# Antibody contacts with a Clavibacter DUF3592 protein

The target was the DUF3592 domain-containing protein from Clavibacter michiganensis.

Target sequence: MLAVLGIAAAIACAVVQRRVARLAANARRVTETGRRTAAIVTAVQRLDGSGDAVRARLTVAFTDADGRDHHVTRTVTTADRLLPAVGGKLPLWYDPADPGDLPSIVVGRSW

Starting Fv, numbered sequentially along each chain: VH: EVQLVESGGGLVQPGGSLRLSCAASGFTFSNFDMHWVRQAPGKGLEWVASIDPDDDETYYADSVKGRFTISADTSKNTAYLQMNSLRAEDTAVYYCARQLPGIPFGPYFDYWGQGTLVTVSS VL: DIQMTQSPSSLSASVGDRVTITCRASQSIINDLAWYQQKPGKAPKLLIYSASTLQSGVPSRFSGSRSGTDFTLTISSLQPEDFATYYCQQDSDKPYTFGEGTKVEIK

A model of the two together, with the target as the first chain:
């Protein structure tokens, strides 16, 4: 029983690690080869918080090189001091060959 | 291949000036914030300055504010650090580094140059 | 400013040892912590970002973890090429600050 549970936990951890690696590789690809633009924060919805972390749903808007507008929603976990305000700017990277592919879009911080 | 090459270091007297360059290649320069980080001989790392080369927004450590100016020329894929009113405590190897945004937040310095030595001595 | 308190400042270890290096942030940075390796005369090399994610090409013997504002770099079985100085860095807020470094030496 314990040995089987230990193996199942190791497999689940490996699957999660591979997903994180793929997301990181996609973000690096889009950041390195895509297009950077400024996005405007249109909504910040606080979902919950635990200790020093706040979980929030961010919606940002950007205009692609062809003048089309896009909205991207991301759930983030961060310190409360780092949540952007509505109307604030964030850096955003998108693939100019497919700016509407919302899952591939990278939303950064305003440092 | 991503490359960052610093140049412009050397020996300078207190009160003098130097301009460092960081020539970048192998990536879209305007997509990345660029940073200068220094390391005094036998000491740890100290962040100095950053620039967003797309809109020229700049930030400085308190230890260099008013004396150092970071800039970028996107047409040359180069970041610069103009260092004025140099002091003995500015003696260090100066590295440039590029910043990649974290996922979903939290950036990190994934590529560094080899560094250029600045020595401020009478 | 966010201060990073890194310990120990140095340690001696043998090949094959498990090595643990810690950093504490003076305030919450969630997972905004990177680990760098630096060998004499060389630039720092990124090992781990976002507290626990290995950079591409970094051996799996390196791992990072977080508990609150305490962060740990672990080398599960020290190799000869791992003798170096290690730095943590918070990338939560400017000015980005580094720990003072941990020199890992041959015993």

All structures were computed, and every change in binding reflects a model's assessment of the interface rather than a measurement.

## CDR-H3 and its neighbors

Round 1 made the replacements H:Phe105→Tyr + H:Pro107→Asn (H: and L: mark the heavy and light chains; target residues have no prefix), and the Fv was predicted to bind about as before. H:Pro107 had rested against Trp111, whereas asparagine only grazed Arg109 and the tyrosine found no lasting partner. The starting design remained the current lead.

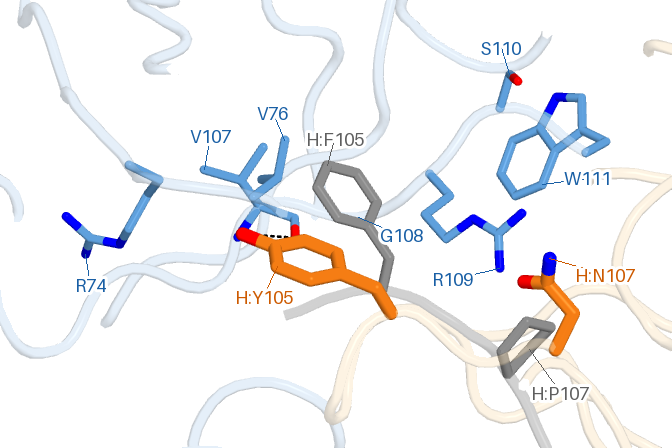
H:Phe105→Tyr + H:Pro107→Asn near Arg109 and Trp111, with old side chains gray, new ones orange and target residues blue. Dashes in these pictures mark polar contacts in a single prediction; the description keeps to bonds found in a majority of the models.

For H:Pro104→Val + H:Pro107→Glu + L:Ile30→Val in round 2, predicted binding was lower. L:Val30 added Thr78 to the isoleucine's contacts, but Trp111 lost both the proline packing and its backbone hydrogen bond from L:Lys94, plausibly the greater cost.

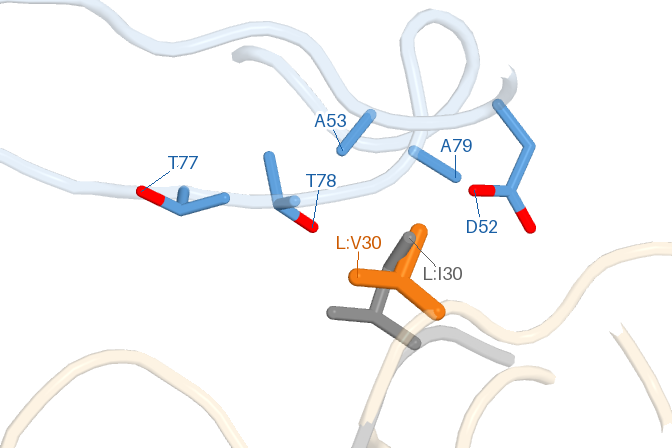
L:Ile30→Val beside Asp52, Ala53, Thr78 and Ala79.

Introducing H:Phe32→Trp + H:Pro107→Ser + L:Lys94→His in round 3 lowered modelled binding. Tryptophan lay against Glu32 as phenylalanine had. Serine scarcely reached Trp111, and histidine touched it without lysine's hydrogen bond, again suggesting a loosened hold on the target's terminus.

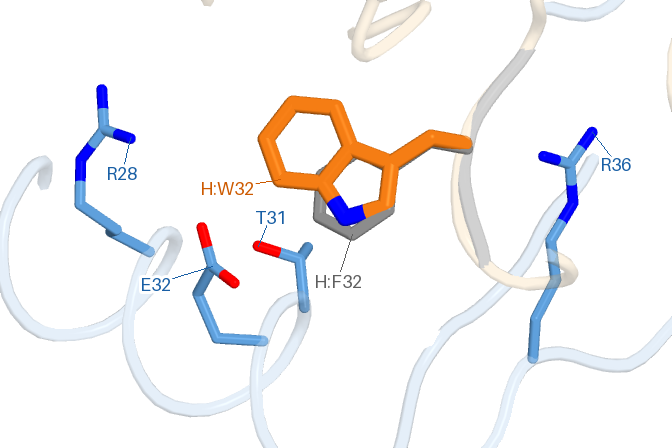
H:Phe32→Trp beside Thr31 and Glu32.

## Around the target's arginines

For round 4's H:Asp54→Phe + L:Ile30→Val + L:Gln55→Glu variant, predicted affinity improved, making it the current lead. Phenylalanine replaced an idle aspartate and lay against Arg36, a favorable partner for an aromatic ring, although H:Asp33 lost its salt bridge there. Glutamate turned a hydrogen bond with Arg28 into a salt bridge, and valine exchanged Asp52 for Thr77 and Thr78. Any of these could have contributed.

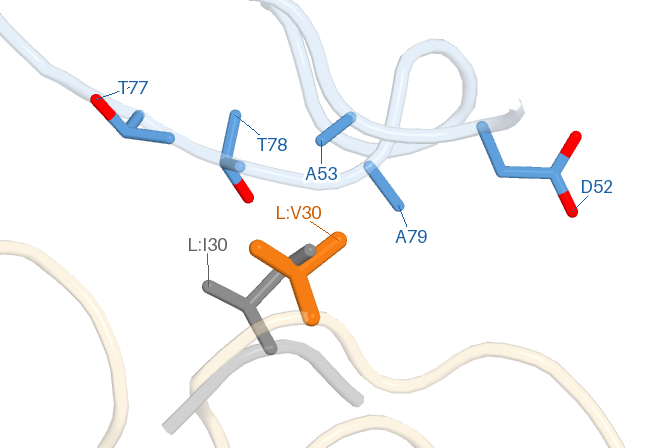
L:Ile30→Val beside Ala53, Thr77, Thr78 and Ala79.

With L:Glu55→Asp + L:Ser92→Lys in round 5, the Fv was predicted to bind far less readily. Aspartate still paired with Arg28. Lysine leaned on Leu82 but gave up serine's hydrogen bonds to Arg81 and Arg109, and L:Ser28 also released Arg81. A long positive side chain among arginines seemed the likelier culprit.

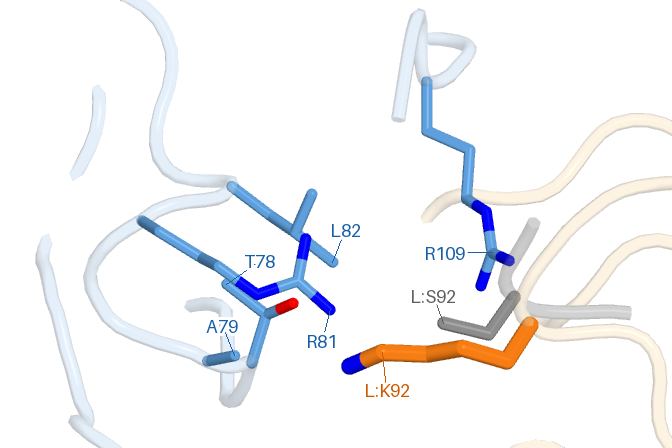
L:Ser92→Lys among Arg81, Leu82 and Arg109.

For H:Ile103→Phe + L:Asp91→Leu in round 6, computed binding was higher, and both replacements were kept. Isoleucine had touched Ala27; phenylalanine instead settled against Leu58, Val76 and the stretch from Val107 to Arg109. Covering this largely nonpolar patch probably outweighed losing L:Asp91's backbone hydrogen bond to Arg109 and L:Asp93's salt bridge to Arg81.

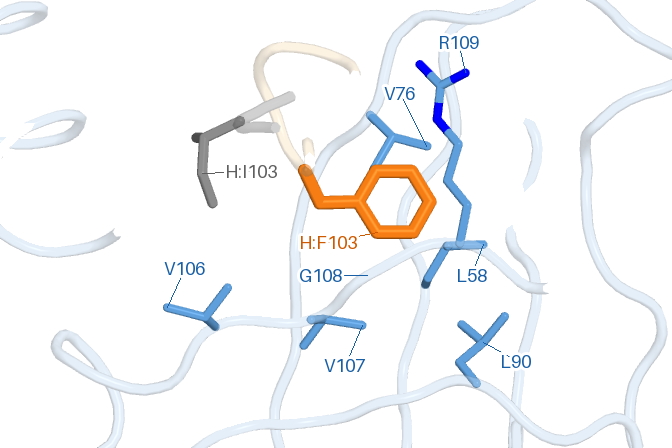
H:Ile103→Phe among Leu58, Val76 and Val107.

Introducing H:Asp52→Tyr + H:Phe105→Leu + L:Tyr49→Arg in round 7 reduced predicted binding. Tyrosine abandoned the Arg36 salt bridge, though H:Asp33 supplied another. Leucine kept Ala24 but traded Val20 and Leu23 for Ala27, while the arginine, replacing a barely engaged tyrosine, brought potentially repulsive charge near Arg28.

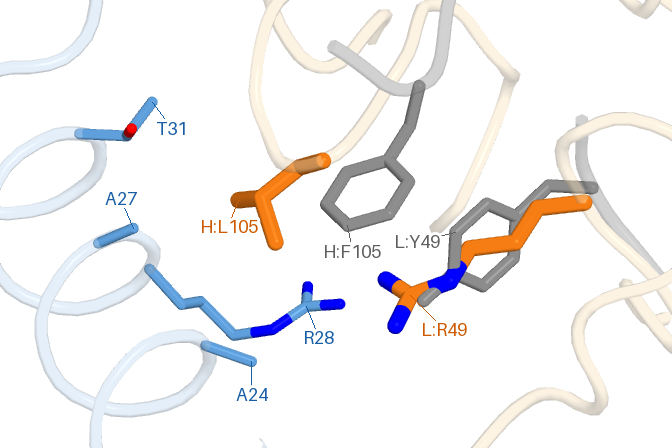
H:Phe105→Leu + L:Tyr49→Arg near Ala24, Ala27 and Arg28, with the old binder superposed on the new pose.

For round 8's H:Leu100→Val + H:Tyr108→Phe + L:Ser92→Thr variant, modelled affinity held roughly steady, leaving the current lead unchanged. Valine lost Thr31, while phenylalanine gained packing with Ala24 and Arg28. Threonine exchanged the Arg81 hydrogen bond for a backbone bond to Trp111, and L:Asp93 recovered Arg81. These trades may have cancelled out.

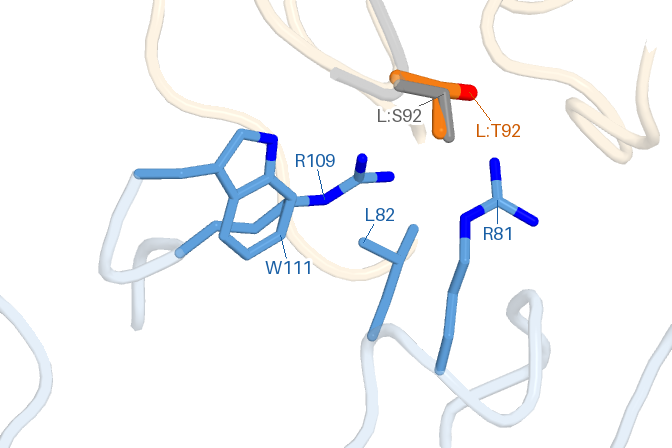
L:Ser92→Thr near Arg81 and Trp111.

Given H:Asp52→Ser + H:Phe103→Ile + L:Tyr49→Asp in round 9, the Fv was expected to bind less readily. Isoleucine gained a backbone hydrogen bond with Val107 but missed Leu58, and the new aspartate found no partner. Serine lost the Arg36 salt bridge; as in round 7, H:Asp33 stepped in without rescuing the variant.

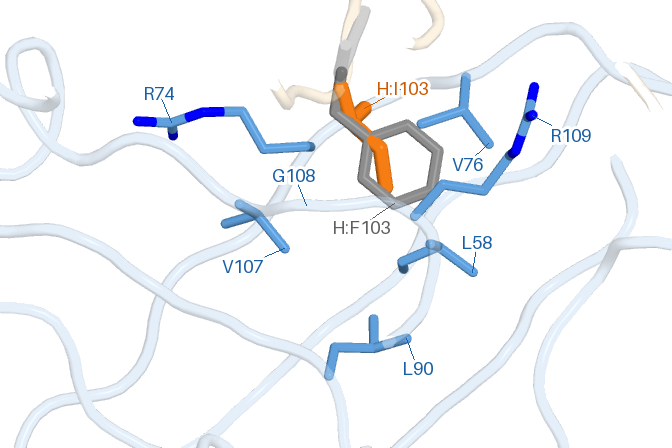
H:Phe103→Ile near Leu58, Val76 and Val107.

## The helix end and CDR-L1

For H:Ser30→Trp + H:Leu100→Arg + H:Gly106→Phe in round 10, predicted binding was much lower. Both aromatics, like their predecessors, only brushed the target. Arginine bonded to Thr31 and paired with Glu32, but put positive charge beside Arg28, where leucine had packed. H:Phe27 and H:Arg98 lost their packing against Glu32, suggesting a disturbed fit along the helix.

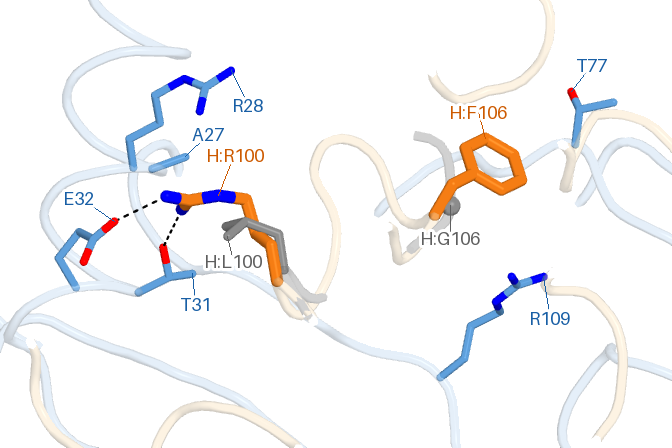
H:Leu100→Arg + H:Gly106→Phe with Arg28, Thr31, Glu32 and Thr77.

Introducing H:Phe105→Ser + L:Ser28→Ala + L:Asp32→Trp in round 11 weakened computed binding. Serine gave up the nonpolar contacts with Val20, Leu23 and Ala24, a plausible cost. Alanine could not hydrogen-bond to Asp52, and bulky tryptophan replaced the Arg109 salt bridge with glancing contacts.

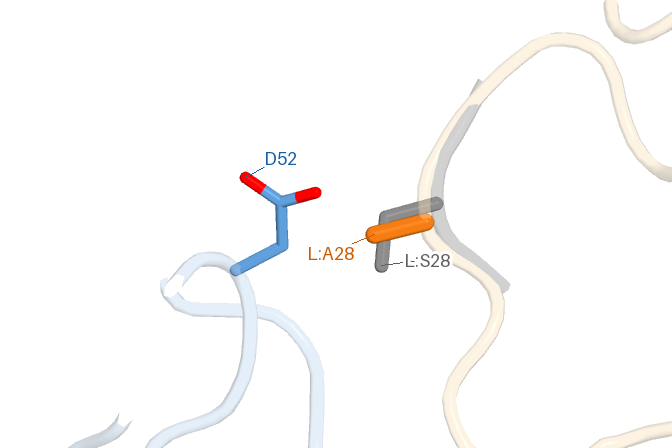
L:Ser28→Ala beside the target's Asp52.

For round 12's H:Leu100→Phe + L:Lys94→Tyr variant, predicted affinity stayed about level, and neither replacement was kept. Phenylalanine added Ala27 and Val106 to leucine's contacts, while tyrosine lost lysine's faint touch on Trp111. The extra packing brought no evident net benefit.

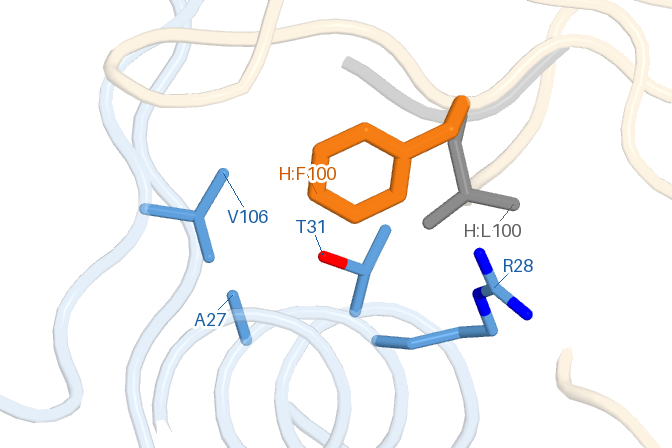
H:Leu100→Phe with Ala27, Arg28, Thr31 and Val106.

With H:Asn31→Lys + L:Asp32→Ser in round 13, the Fv was predicted to bind less readily. Asparagine had linked the Thr31 and Gly34 backbones with Trp93; lysine retained only Gly34, and H:Thr28 lost its bonds to Glu32. Serine swapped Arg109 for Ser110, but heavy-chain aspartates took over that arginine, pointing to the asparagine as the likelier loss.

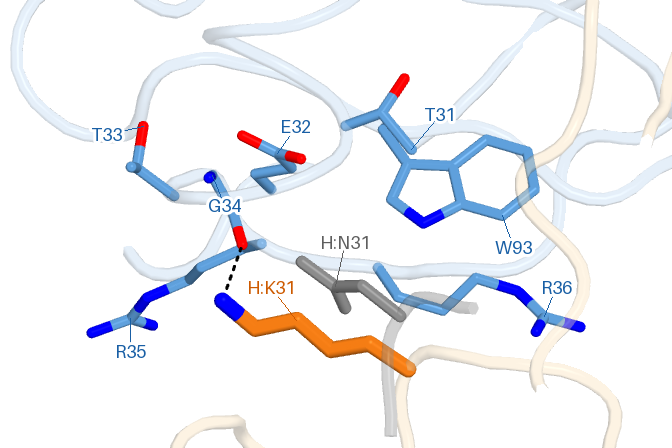
H:Asn31→Lys near Thr31, Gly34 and Trp93.

For H:Thr28→Ile + H:Leu100→Phe + H:Pro104→Val in round 14, modelled binding was higher, and this became the current lead. Isoleucine kept the backbone bond to Glu32 and replaced threonine's side-chain bond with packing against Glu32 and Thr33. Phenylalanine added Ala27, and valine reached Arg74 where proline had been unengaged. Both had appeared earlier in variants that brought no gain, so the benefit may have come from isoleucine or from the combination.

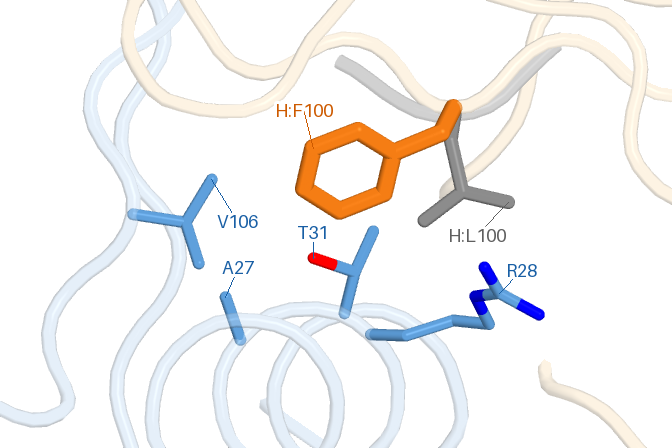
H:Leu100→Phe beside Ala27, Arg28 and Thr31.

Introducing L:Ser28→Ala + L:Asp32→Gly in round 15 left predicted binding essentially intact, and the current lead stood. Alanine stayed against Asp52 and gained a backbone bond to Arg81. Glycine removed the Arg109 salt bridge, which appeared dispensable here, perhaps because the L:Leu91 backbone engaged that arginine.

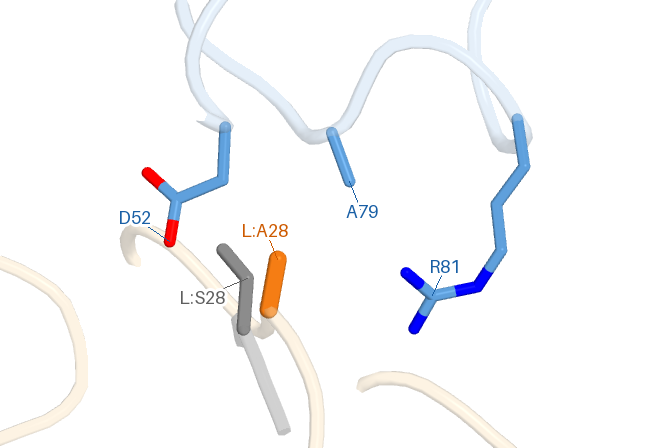
L:Ser28→Ala near Asp52, Ala79 and Arg81.

For round 16's H:Asn31→Ser + H:Phe54→Ile + H:Phe100→Val variant, computed affinity declined. Serine retained Thr31 and Trp93 but missed Gly34, isoleucine kept Arg36 but lost Trp111, and valine all but left the helix. Each smaller side chain covered less of the target, and the costs could not be separated.

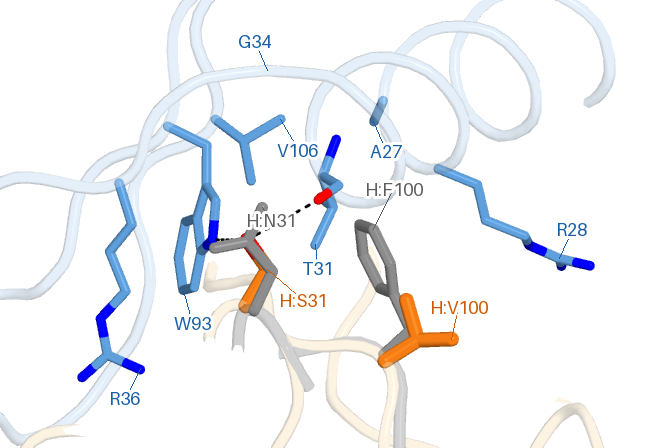
H:Asn31→Ser + H:Phe100→Val with Arg28, Thr31, Gly34 and Trp93.

## The whole interface

The round 14 design was the best overall, with a confidently modelled interface and far better predicted binding than the start. It carried H:Thr28→Ile + H:Asp54→Phe + H:Leu100→Phe + H:Ile103→Phe + H:Pro104→Val + L:Ile30→Val + L:Gln55→Glu + L:Asp91→Leu.

Final sequence: VH: EVQLVESGGGLVQPGGSLRLSCAASGFIFSNFDMHWVRQAPGKGLEWVASIDPFDDETYYADSVKGRFTISADTSKNTAYLQMNSLRAEDTAVYYCARQFPGFVFGPYFDYWGQGTLVTVSS VL: DIQMTQSPSSLSASVGDRVTITCRASQSIVNDLAWYQQKPGKAPKLLIYSASTLESGVPSRFSGSRSGTDFTLTISSLQPEDFATYYCQQLSDKPYTFGEGTKVEIK

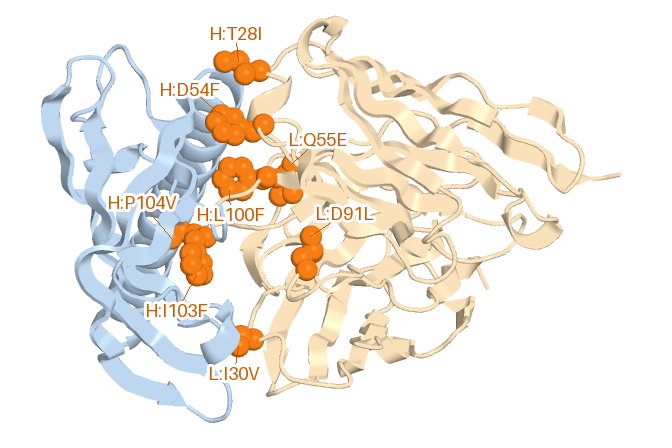
The final complex, with the target pale blue, the binder pale orange and side chains changed from the start as orange spheres.

Because replacements always came in groups, individual preferences remained inferences. The predictions favored aromatic packing: H:Phe103 on Leu58 and Val76, H:Phe54 on Arg36 and Trp111, and H:Phe100 and H:Phe105 along the helix. Branched nonpolar side chains at H:28, H:104 and L:30 extended that surface.

They also favored acids facing the arginines, notably H:Asp52 at Arg36 and L:Glu55 with H:Asp110 at Arg28, while H:Arg98 paired with Glu32. Compact hydrogen-bonding residues suited H:31, where asparagine bridged the helix end and Trp93, and L:92 beside Arg81. The predictions argued against adding positive charge near Arg28 or Arg81, replacing H:Asn31 or H:Asp52, and shrinking the phenylalanines once they were seated on the target.